# Editing a minibinder against a bacterial SDR family oxidoreductase

The target is a bacterial SDR family NAD(P)-dependent oxidoreductase.

Target sequence: MERELGGVDVLFANAGIQAFAPLLVRRGGGRIVVTSSTPGQHGTTNGSAYSASKWGLIGLVKSAALELGPHGVTVNAVIPGLVDTALTRHRDRYVQALVEAGKPASGDLAEVEHAAIQALRSKTPLGVPWVEPADVAPLVVFLASDAARMVSGTSFAATAGDSAHMTA

Starting binder: MTNVILSRDATPEQYELAVELLRRIAAFKARLLGARIVAERREPGGRIRIILRPESAPDDPERDVYVDLIPLPN

The two are predicted to dock like this:
């Protein structure tokens, strides 16, 4: 469904994988890259569901890398932060960002948007409210290439530095 | 949405291994979301879509969550 896939689908549909497809001319099948959208839209909890989704995915990638390595397959994850898409530029997302920051979410759309952008900028060490699709695609292309033949069982966060608050 | 992206030139055996990983990820995500797997659909180009339906919205396809296998094109 486009609502569920807006960020990741937009990332790969226009500028992502297709723009870099010629760079994947190297021979070396068996590259698996797992990406996942930001959790919480369909879960029953917000912060706990996000953490459980992220840690669970990392565990699955590591287990799969161990099992599939003997078959010549690498398995890695790319975990983007909030990606700049039409689905993320929405009142519900702005309200969610303000609630997570402990800030009021009242006012018209322009007021809520401005406050949400400031809260989101404050969250990331690189000072941006969103990650662009073009900032994530090169990681996927690299991991799917022959140059990444020795890279398996790990994850790459594209979160503008927000993931540095976490131990793994 | 979760994507399992498979590089070009994967062998048929490597493709099947990617399918097994896809199913494990779908099962994990279904358990996390309180959802059930309602379909596994094969699409052109070797793509596979697994559809998760939250038990909290059993009659609302707009709430469906997808876990997709995406082979990169040649």
């Amino acid at each position: 469904m486009e609502r569920e896939l807006g960020g990741v689908d937009v990332l790969f549909a226009n500028a992502g994988i297709q723009a870099f497809a010629p760079l994947l001319v190297r021979r070396g099948g068996g590259r698996i890259v797992v990406t996942s959208s930001t959790p919480g839209q369909h879960g029953t909890t917000n912060g706990s569901a996000y953490s459980a989704s992220k840690w669970g995915l990392i565990g699955l990638v590591k287990s799969a890398a161990l099992e599939l390595g003997p078959h010549g397959v690498t398995v890695n994850a790319v975990i983007p932060g909030l990606v700049d898409t039409a689905l993320t530029r929405h009142r519900d997302r702005y309200v969610q960002a303000l609630v997570e920051a402990g800030k009021p979410a009242s006012g018209d759309l322009a007021e809520v948007e401005h406050a949400a952008i400031q809260a989101l900028r404050s969250k990331t060490p690189l000072g941006v409210p969103w990650v662009e699709p073009a900032d994530v695609a090169p990681l996927v292309v690299f991991l799917a290439s022959d140059a990444a033949r020795m890279v398996s069982g790990t994850s790459f966060a594209a979160t503008a530095g927000d993931s540095a608050h976490m131990t793994a | 949405m979760t994507n399992v992206i498979l590089s070009r030139d994967a062998t048929p055996e490597q493709y099947e291994l990617a399918v097994e990983l896809l199913r494990r990820i779908a099962a994990f995500k279904a358990r996390l979301l309180g959802a059930r797997i309602v379909a596994e659909r094969r699409e052109p180009g070797g793509r596979i879509r697994i559809i998760l339906r939250p038990e909290s919205a059993p009659d609302d396809p707009e709430r469906d969550v997808y876990v997709d296998l995406i082979p990169l094109p040649n």

Every complex described here is a computed model, and every binding outcome is a prediction drawn from those models rather than a measurement.

## L32V

With L32V, the predicted effect is positive. Binder position 32 lies in the helix, where leucine rests against target A52 and S53; valine keeps the contact with S53. A compact side chain may sit more comfortably against these small residues, though the contacts alone don't account for the gain. This variant becomes the current lead.

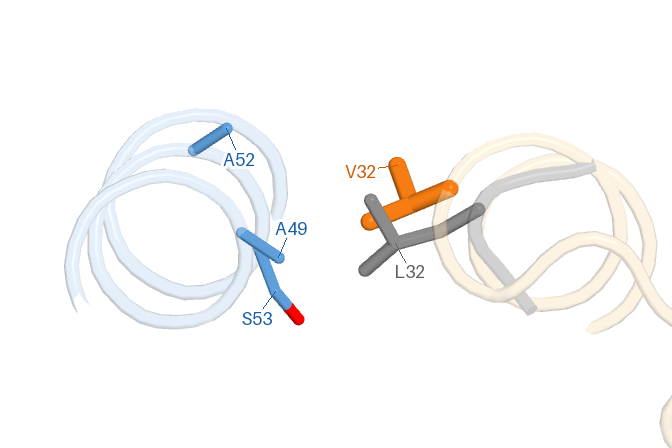
L32V beside target A49, A52 and S53, with the old side chain gray, the new one orange and target residues blue. Throughout, dashed lines are the polar contacts of just the one model drawn; the description keeps to bonds found in a majority of the models.

## T2I, R8A, I51T and V67L

Together, T2I, R8A, I51T and V67L make predicted binding much weaker, and the variant cannot be placed reliably. In the lead, binder T2 grazes target V34, T35 and S36, while binder I51 and V67 make no regular contact. Removing the binder's R8 should relieve repulsion from target R3, but any such benefit is outweighed.

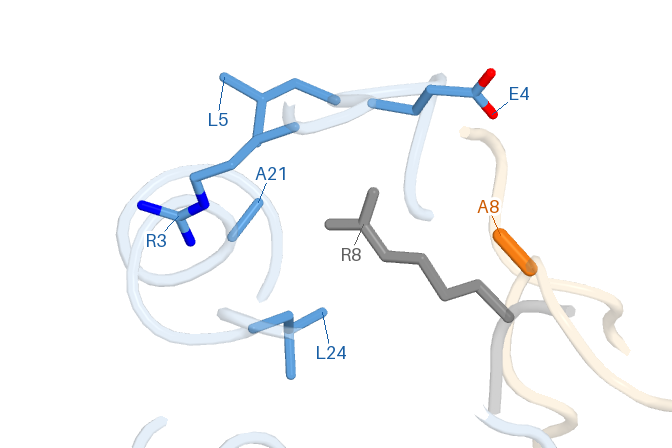
R8A near target R3, L5 and L24, overlaid on the lead's pose.

## Q14S

Q14S alone has a strongly negative predicted effect. From the binder's helix, Q14 hydrogen-bonds to the backbone of target G30 and H71 and leans against G29 and V73. Serine is polar too, but probably too short to bridge those loops, and no dependable binding mode remains.

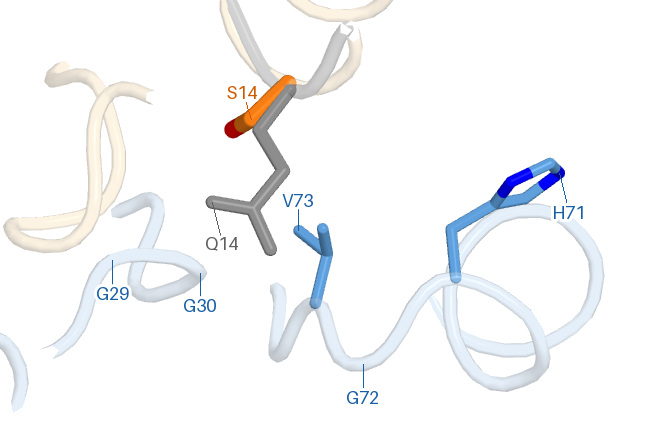
Q14S with target G29, G30, H71 and V73, overlaid on the lead's pose.

## S7N, L17M, F28L and E62R

Predicted binding falls sharply with S7N, L17M, F28L and E62R. The binder's loop residue S7 had hydrogen-bonded to the backbone of target G30 and R31. In the helix, L17 had met target L68 and H71, and F28 had covered target S53, G56 and L60. Only E62 was uninvolved. The variant's placement is uncertain, and no single edit can be blamed.

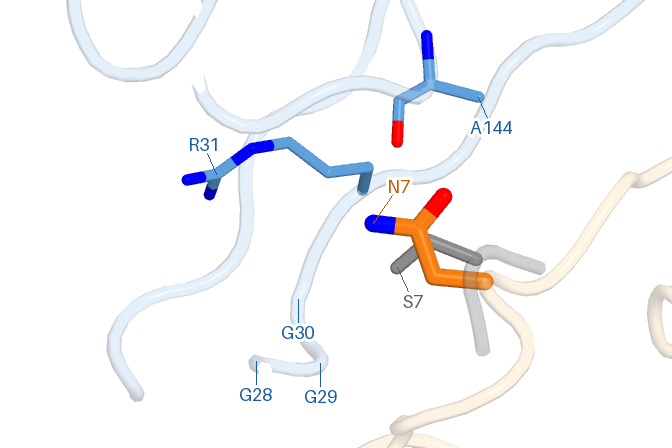
S7N near target G30, R31 and A144, overlaid on the lead's pose.

## F28Y

F28Y gives much weaker predicted binding. The binder adopts another pose, with its tyrosine against target P138 and V141 instead of S53, G56 and L60. The only addition is a hydroxyl, which suggests that the original patch, a glycine flanked by close neighbors on a helix, lacks room or a hydrogen-bond partner for it.

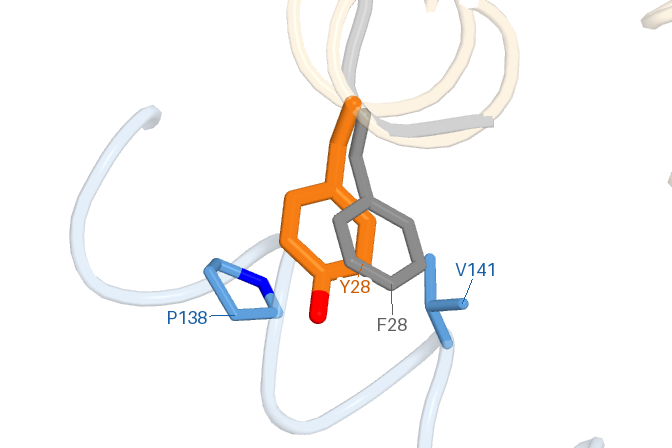
F28Y with target P138 and V141, the earlier binder overlaid on the variant's pose.

## F28M, V32A, R63G and D68N

The predicted effect of F28M, V32A, R63G and D68N is strongly negative, with no trustworthy pose. Binder R63 had only brushed target H42 and G43, and binder D68 had no regular partner. The other edits trim neighboring helix side chains that cover target S53, G56 and L60, so losing bulk at both at once is a plausible cause.

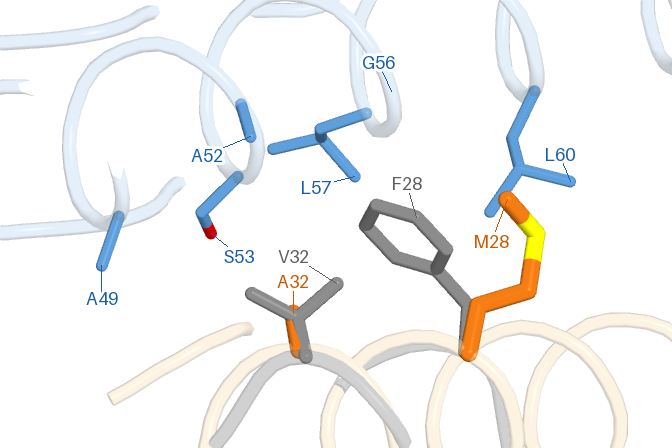
F28M and V32A facing target S53, G56, L57 and L60, overlaid on the lead's pose.

## V4D, I5M, E13L and R47E

Combining V4D, I5M, E13L and R47E weakens predicted binding greatly and leaves the pose unresolved. V4D puts a charge on the binder's first strand beside hydrophobic target I32, V33 and V34. I5M removes a strand-favoring side chain that rests on target V33. E13L gives up a hydrogen bond to target H71, and R47E reverses the charge that formed a salt bridge with target D9. Any of these could contribute.

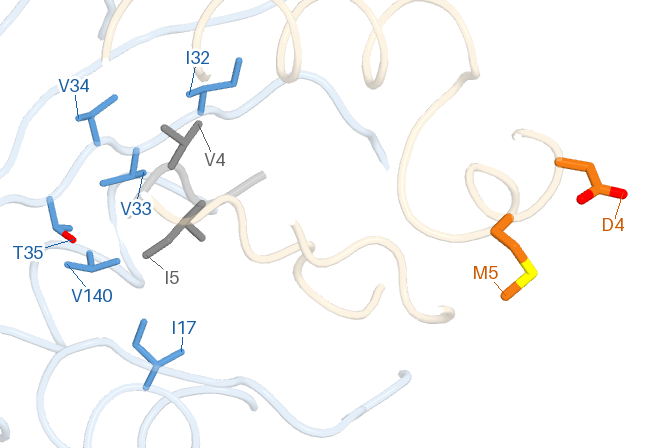
I5M and V4D along target I32, V33 and V34, overlaid on the lead's pose.

## I25G

For I25G, predicted binding is far weaker. Binder I25 reaches from the helix to target V34 and L57, touching both a strand and a helix. Glycine leaves that greasy surface uncovered and is also a poor helix former, which together probably explain why the binder finds no convincing position.

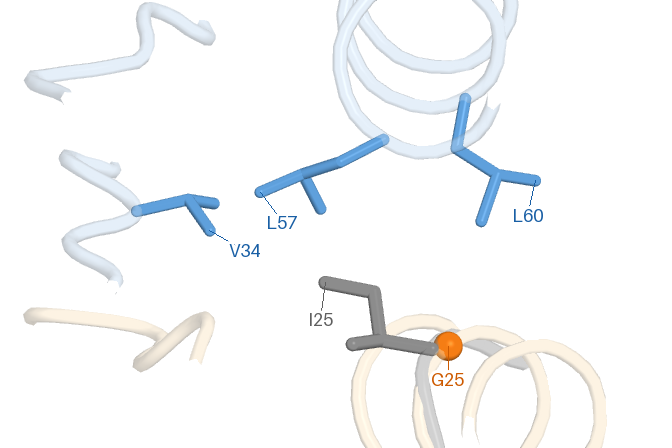
I25G opposite target V34, L57 and L60, overlaid on the lead's pose.

## T2S

Small as it is, T2S has a large negative predicted effect. Threonine, in the binder's first strand, lightly touches target V34, T35 and S36; serine keeps only the latter pair, and the pose shifts. So faint a contact hardly explains the loss, but threonine's branched side chain may help hold the strand extended for pairing with the target.

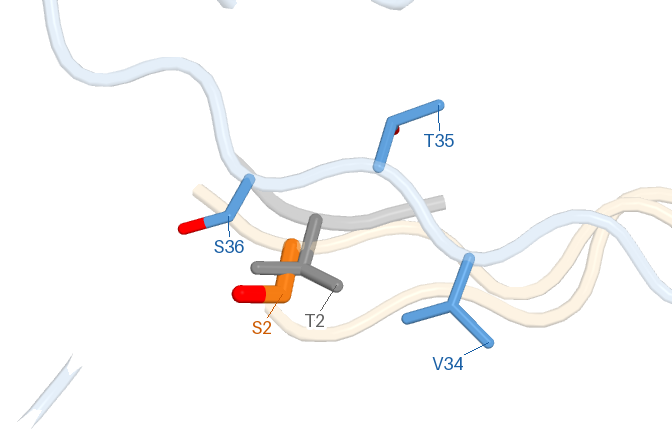
T2S beside target V34, T35 and S36.

## E20Q, F28M, R31A and V65E

Predicted binding is stronger with E20Q, F28M, R31A and V65E. Binder M28 keeps phenylalanine's contacts with target G56 and L60 and trades S53 for L57, perhaps because a flexible chain can settle between the leucines. Binder positions 20 and 31 make no consistent contact before or after, and the new E65 just reaches target T38.

F28M also appeared in the much weaker variant carrying V32A, so its companions matter and it cannot take sole credit. All four edits pass into the current lead.

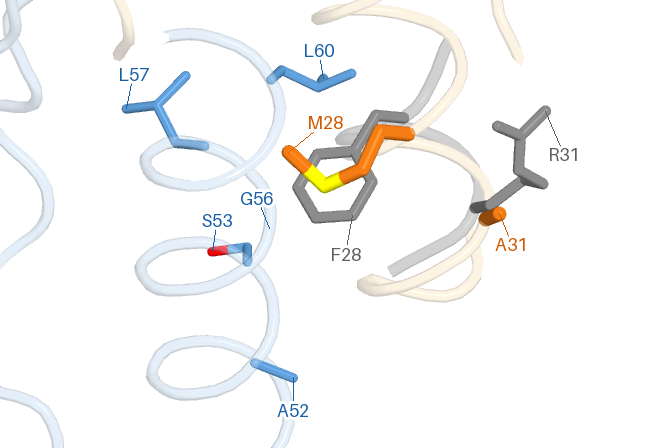
F28M and R31A with target S53, G56, L57 and L60.

## L6K

L6K makes predicted binding much weaker. Binder L6, in the first strand, makes only glancing contact with target R31 and I32. Lysine could be repelled by that arginine, or the leucine may support the binder's own fold; with no reliable model of the new complex, the cause stays open.

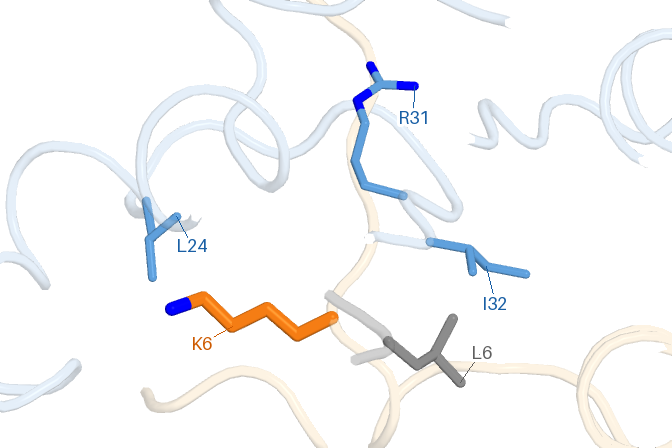
L6K near target L24, R31 and I32, overlaid on the lead's pose.

## R8M

The predicted effect of R8M is sharply negative, and the binder's placement becomes uncertain. In the current lead, this binder loop arginine has no persistent partner on the target, so the contacts offer no explanation.

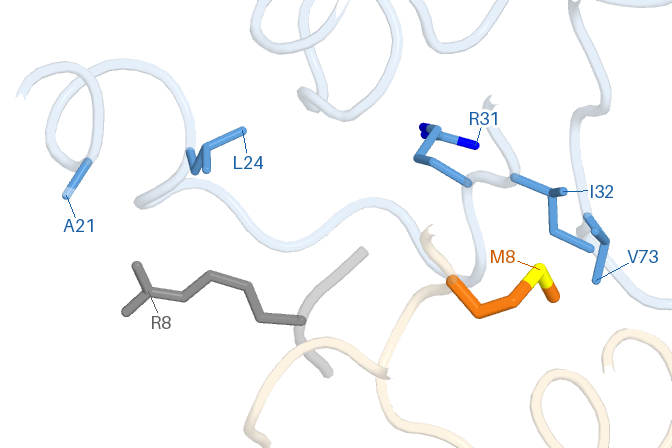
R8M near target A21, L24 and R31, overlaid on the lead's pose.

## L22A, V38I, E62D and R63G

L22A, V38I, E62D and R63G leave predicted binding essentially unchanged. These binder positions, in the helix, the second strand and a loop, make no lasting target contact in either form, which fits the neutral result. The edits are not carried forward.

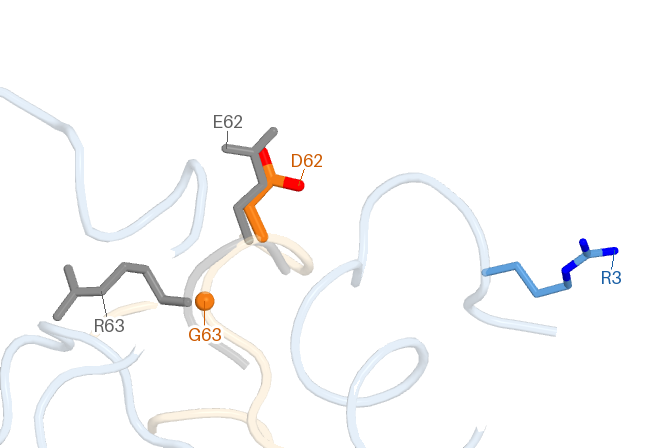
E62D and R63G with target R3.

## T2L, D9E, L21A and L33F

With T2L, D9E, L21A and L33F, predicted binding drops steeply and no pose is well supported. L21A strips a helix side chain that lies against target I32 and A64. T2L alters the sensitive start of the binder's strand, and L33F adds bulk where leucine only skimmed target A49 and S53. Binder D9 had no regular contact. Lost hydrophobic cover is a likely factor, though it isn't tested separately.

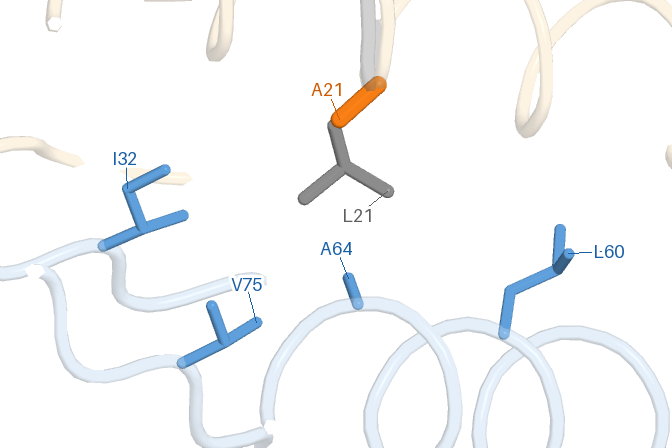
L21A facing target I32, L60 and A64, overlaid on the lead's pose.

## S7A, L17I, M28L and R49Q

S7A, L17I, M28L and R49Q have a strongly negative predicted effect. Binder A7 still pairs backbone to backbone with target R31, but loses serine's side-chain hydrogen bond there and its contact with A144. Binder I17 keeps target L68 and H71, L28 loses target L57, and Q49 grazes target R3.

Elsewhere, binder I25 gains target L60, but Q14 loses its bond to the target H71 backbone and A18 leaves target I32. The cost may be the sum of several small losses.

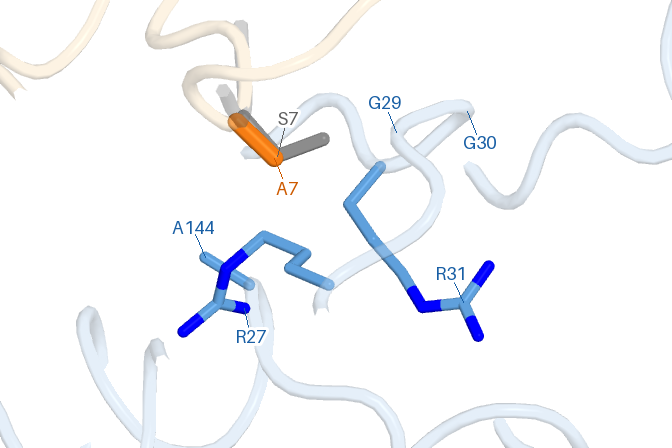
S7A beside target G30, R31 and A144.

## T2L, L17Y, A18I and P73H

Predicted binding is far weaker for T2L, L17Y, A18I and P73H, and the pose is indeterminate. Binder L17 had fitted against target L68 and H71, and A18 against target I32, so enlarging both could prop the helix away. Binder T2 is replaced again, which clouds that reading, while P73 had no regular contact.

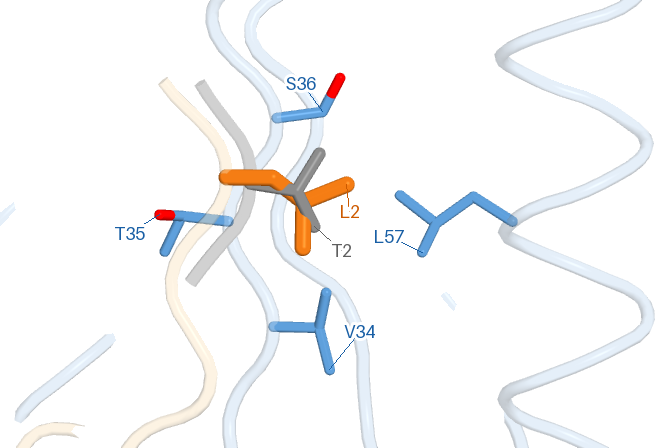
T2L near target V34, T35, S36 and L57.

## D9G

For D9G, the predicted effect is neutral. The binder's loop aspartate had no stable partner, whereas glycine forms a backbone hydrogen bond with target G29, and binder S7 gains one to the target G30 backbone. A more flexible loop may pay for those bonds in lost order. The lead keeps D9.

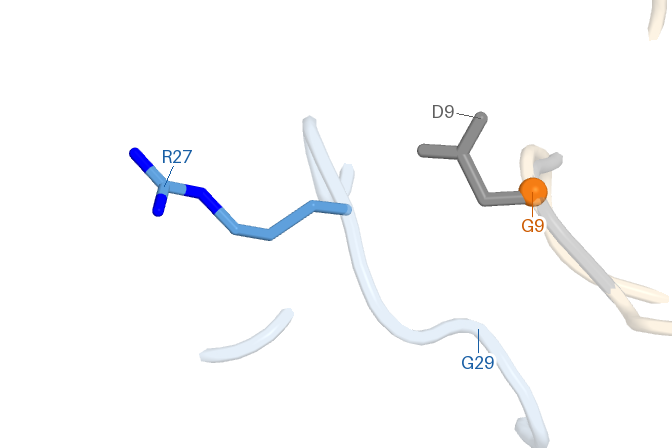
D9G with target R27 and G29.

## R8E, L17I, A18E and I70Y

R8E, L17I, A18E and I70Y give much weaker predicted binding, in a different pose. Binder E8 now pairs with the backbone of target T35, I17 moves from target L68 and H71 to V83, E18 grazes target L11, and Y70 meets target V10 and F12. Putting a charge where alanine faced target I32 could have disfavored the original arrangement, but that edit is not isolated.

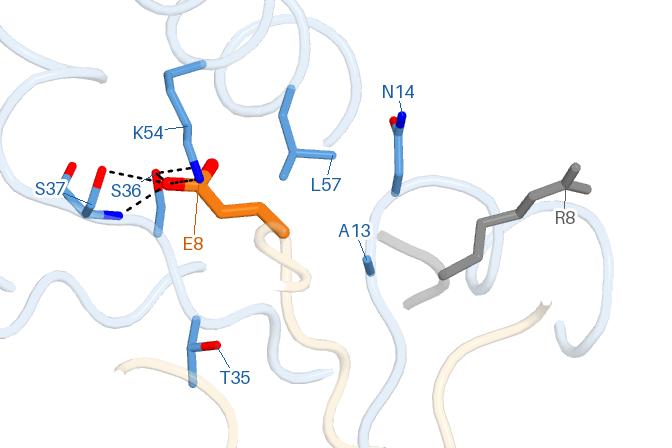
R8E near target T35, S36 and S37, the earlier binder overlaid on the variant's pose.

## The final design

The best design overall carries L32V, E20Q, F28M, R31A and V65E. Its predicted binding is far stronger than the starting binder's, and its interface is modelled with confidence.

Final binder: MTNVILSRDATPEQYELAVQLLRRIAAMKAAVLGARIVAERREPGGRIRIILRPESAPDDPERDEYVDLIPLPN

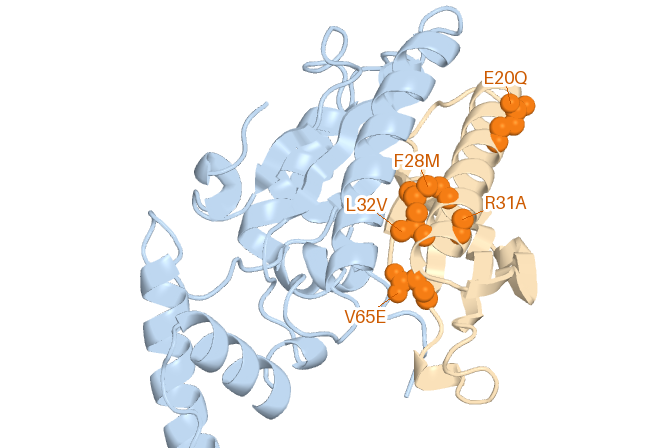
The final complex, with the target pale blue, the binder pale orange and side chains that differ from the start as orange spheres.

## What this target wants

The predictions favor a binder that pairs a strand with the target and lays a helix alongside. Binder M1, N3, I5 and S7 make backbone hydrogen bonds with target S37, T35, V33 and R31, respectively. I5 adds hydrophobic contact with V33, and the hydroxyl of S7 bonds to the R31 backbone. Binder T2, L6 and R8 are best kept despite sparse contacts, since a single edit at each is predicted to be very costly.

On the helix, the models favor a long polar side chain at position 14, where glutamine reaches the backbone of target G30 and H71, while binder R24 forms a salt bridge with target E67. The remaining contacts are largely nonpolar: binder L17 on target L68 and H71, a small A18 on I32, L21 on I32 and A64, and a branched I25 on V34 and L57. Methionine at binder position 28 covers target G56, L57 and L60, though its advantage is never isolated. At position 32, valine is preferred to leucine, and in the final model it meets target A49, A52 and S53.

The predictions argue against shortening Q14, removing the side chain of I25 or placing tyrosine at 28. Less certainly, because the edits came in groups, they also discourage bulk at binder positions 17 and 18, charge at 4 or 18, and alanine at 7, 21 or 32.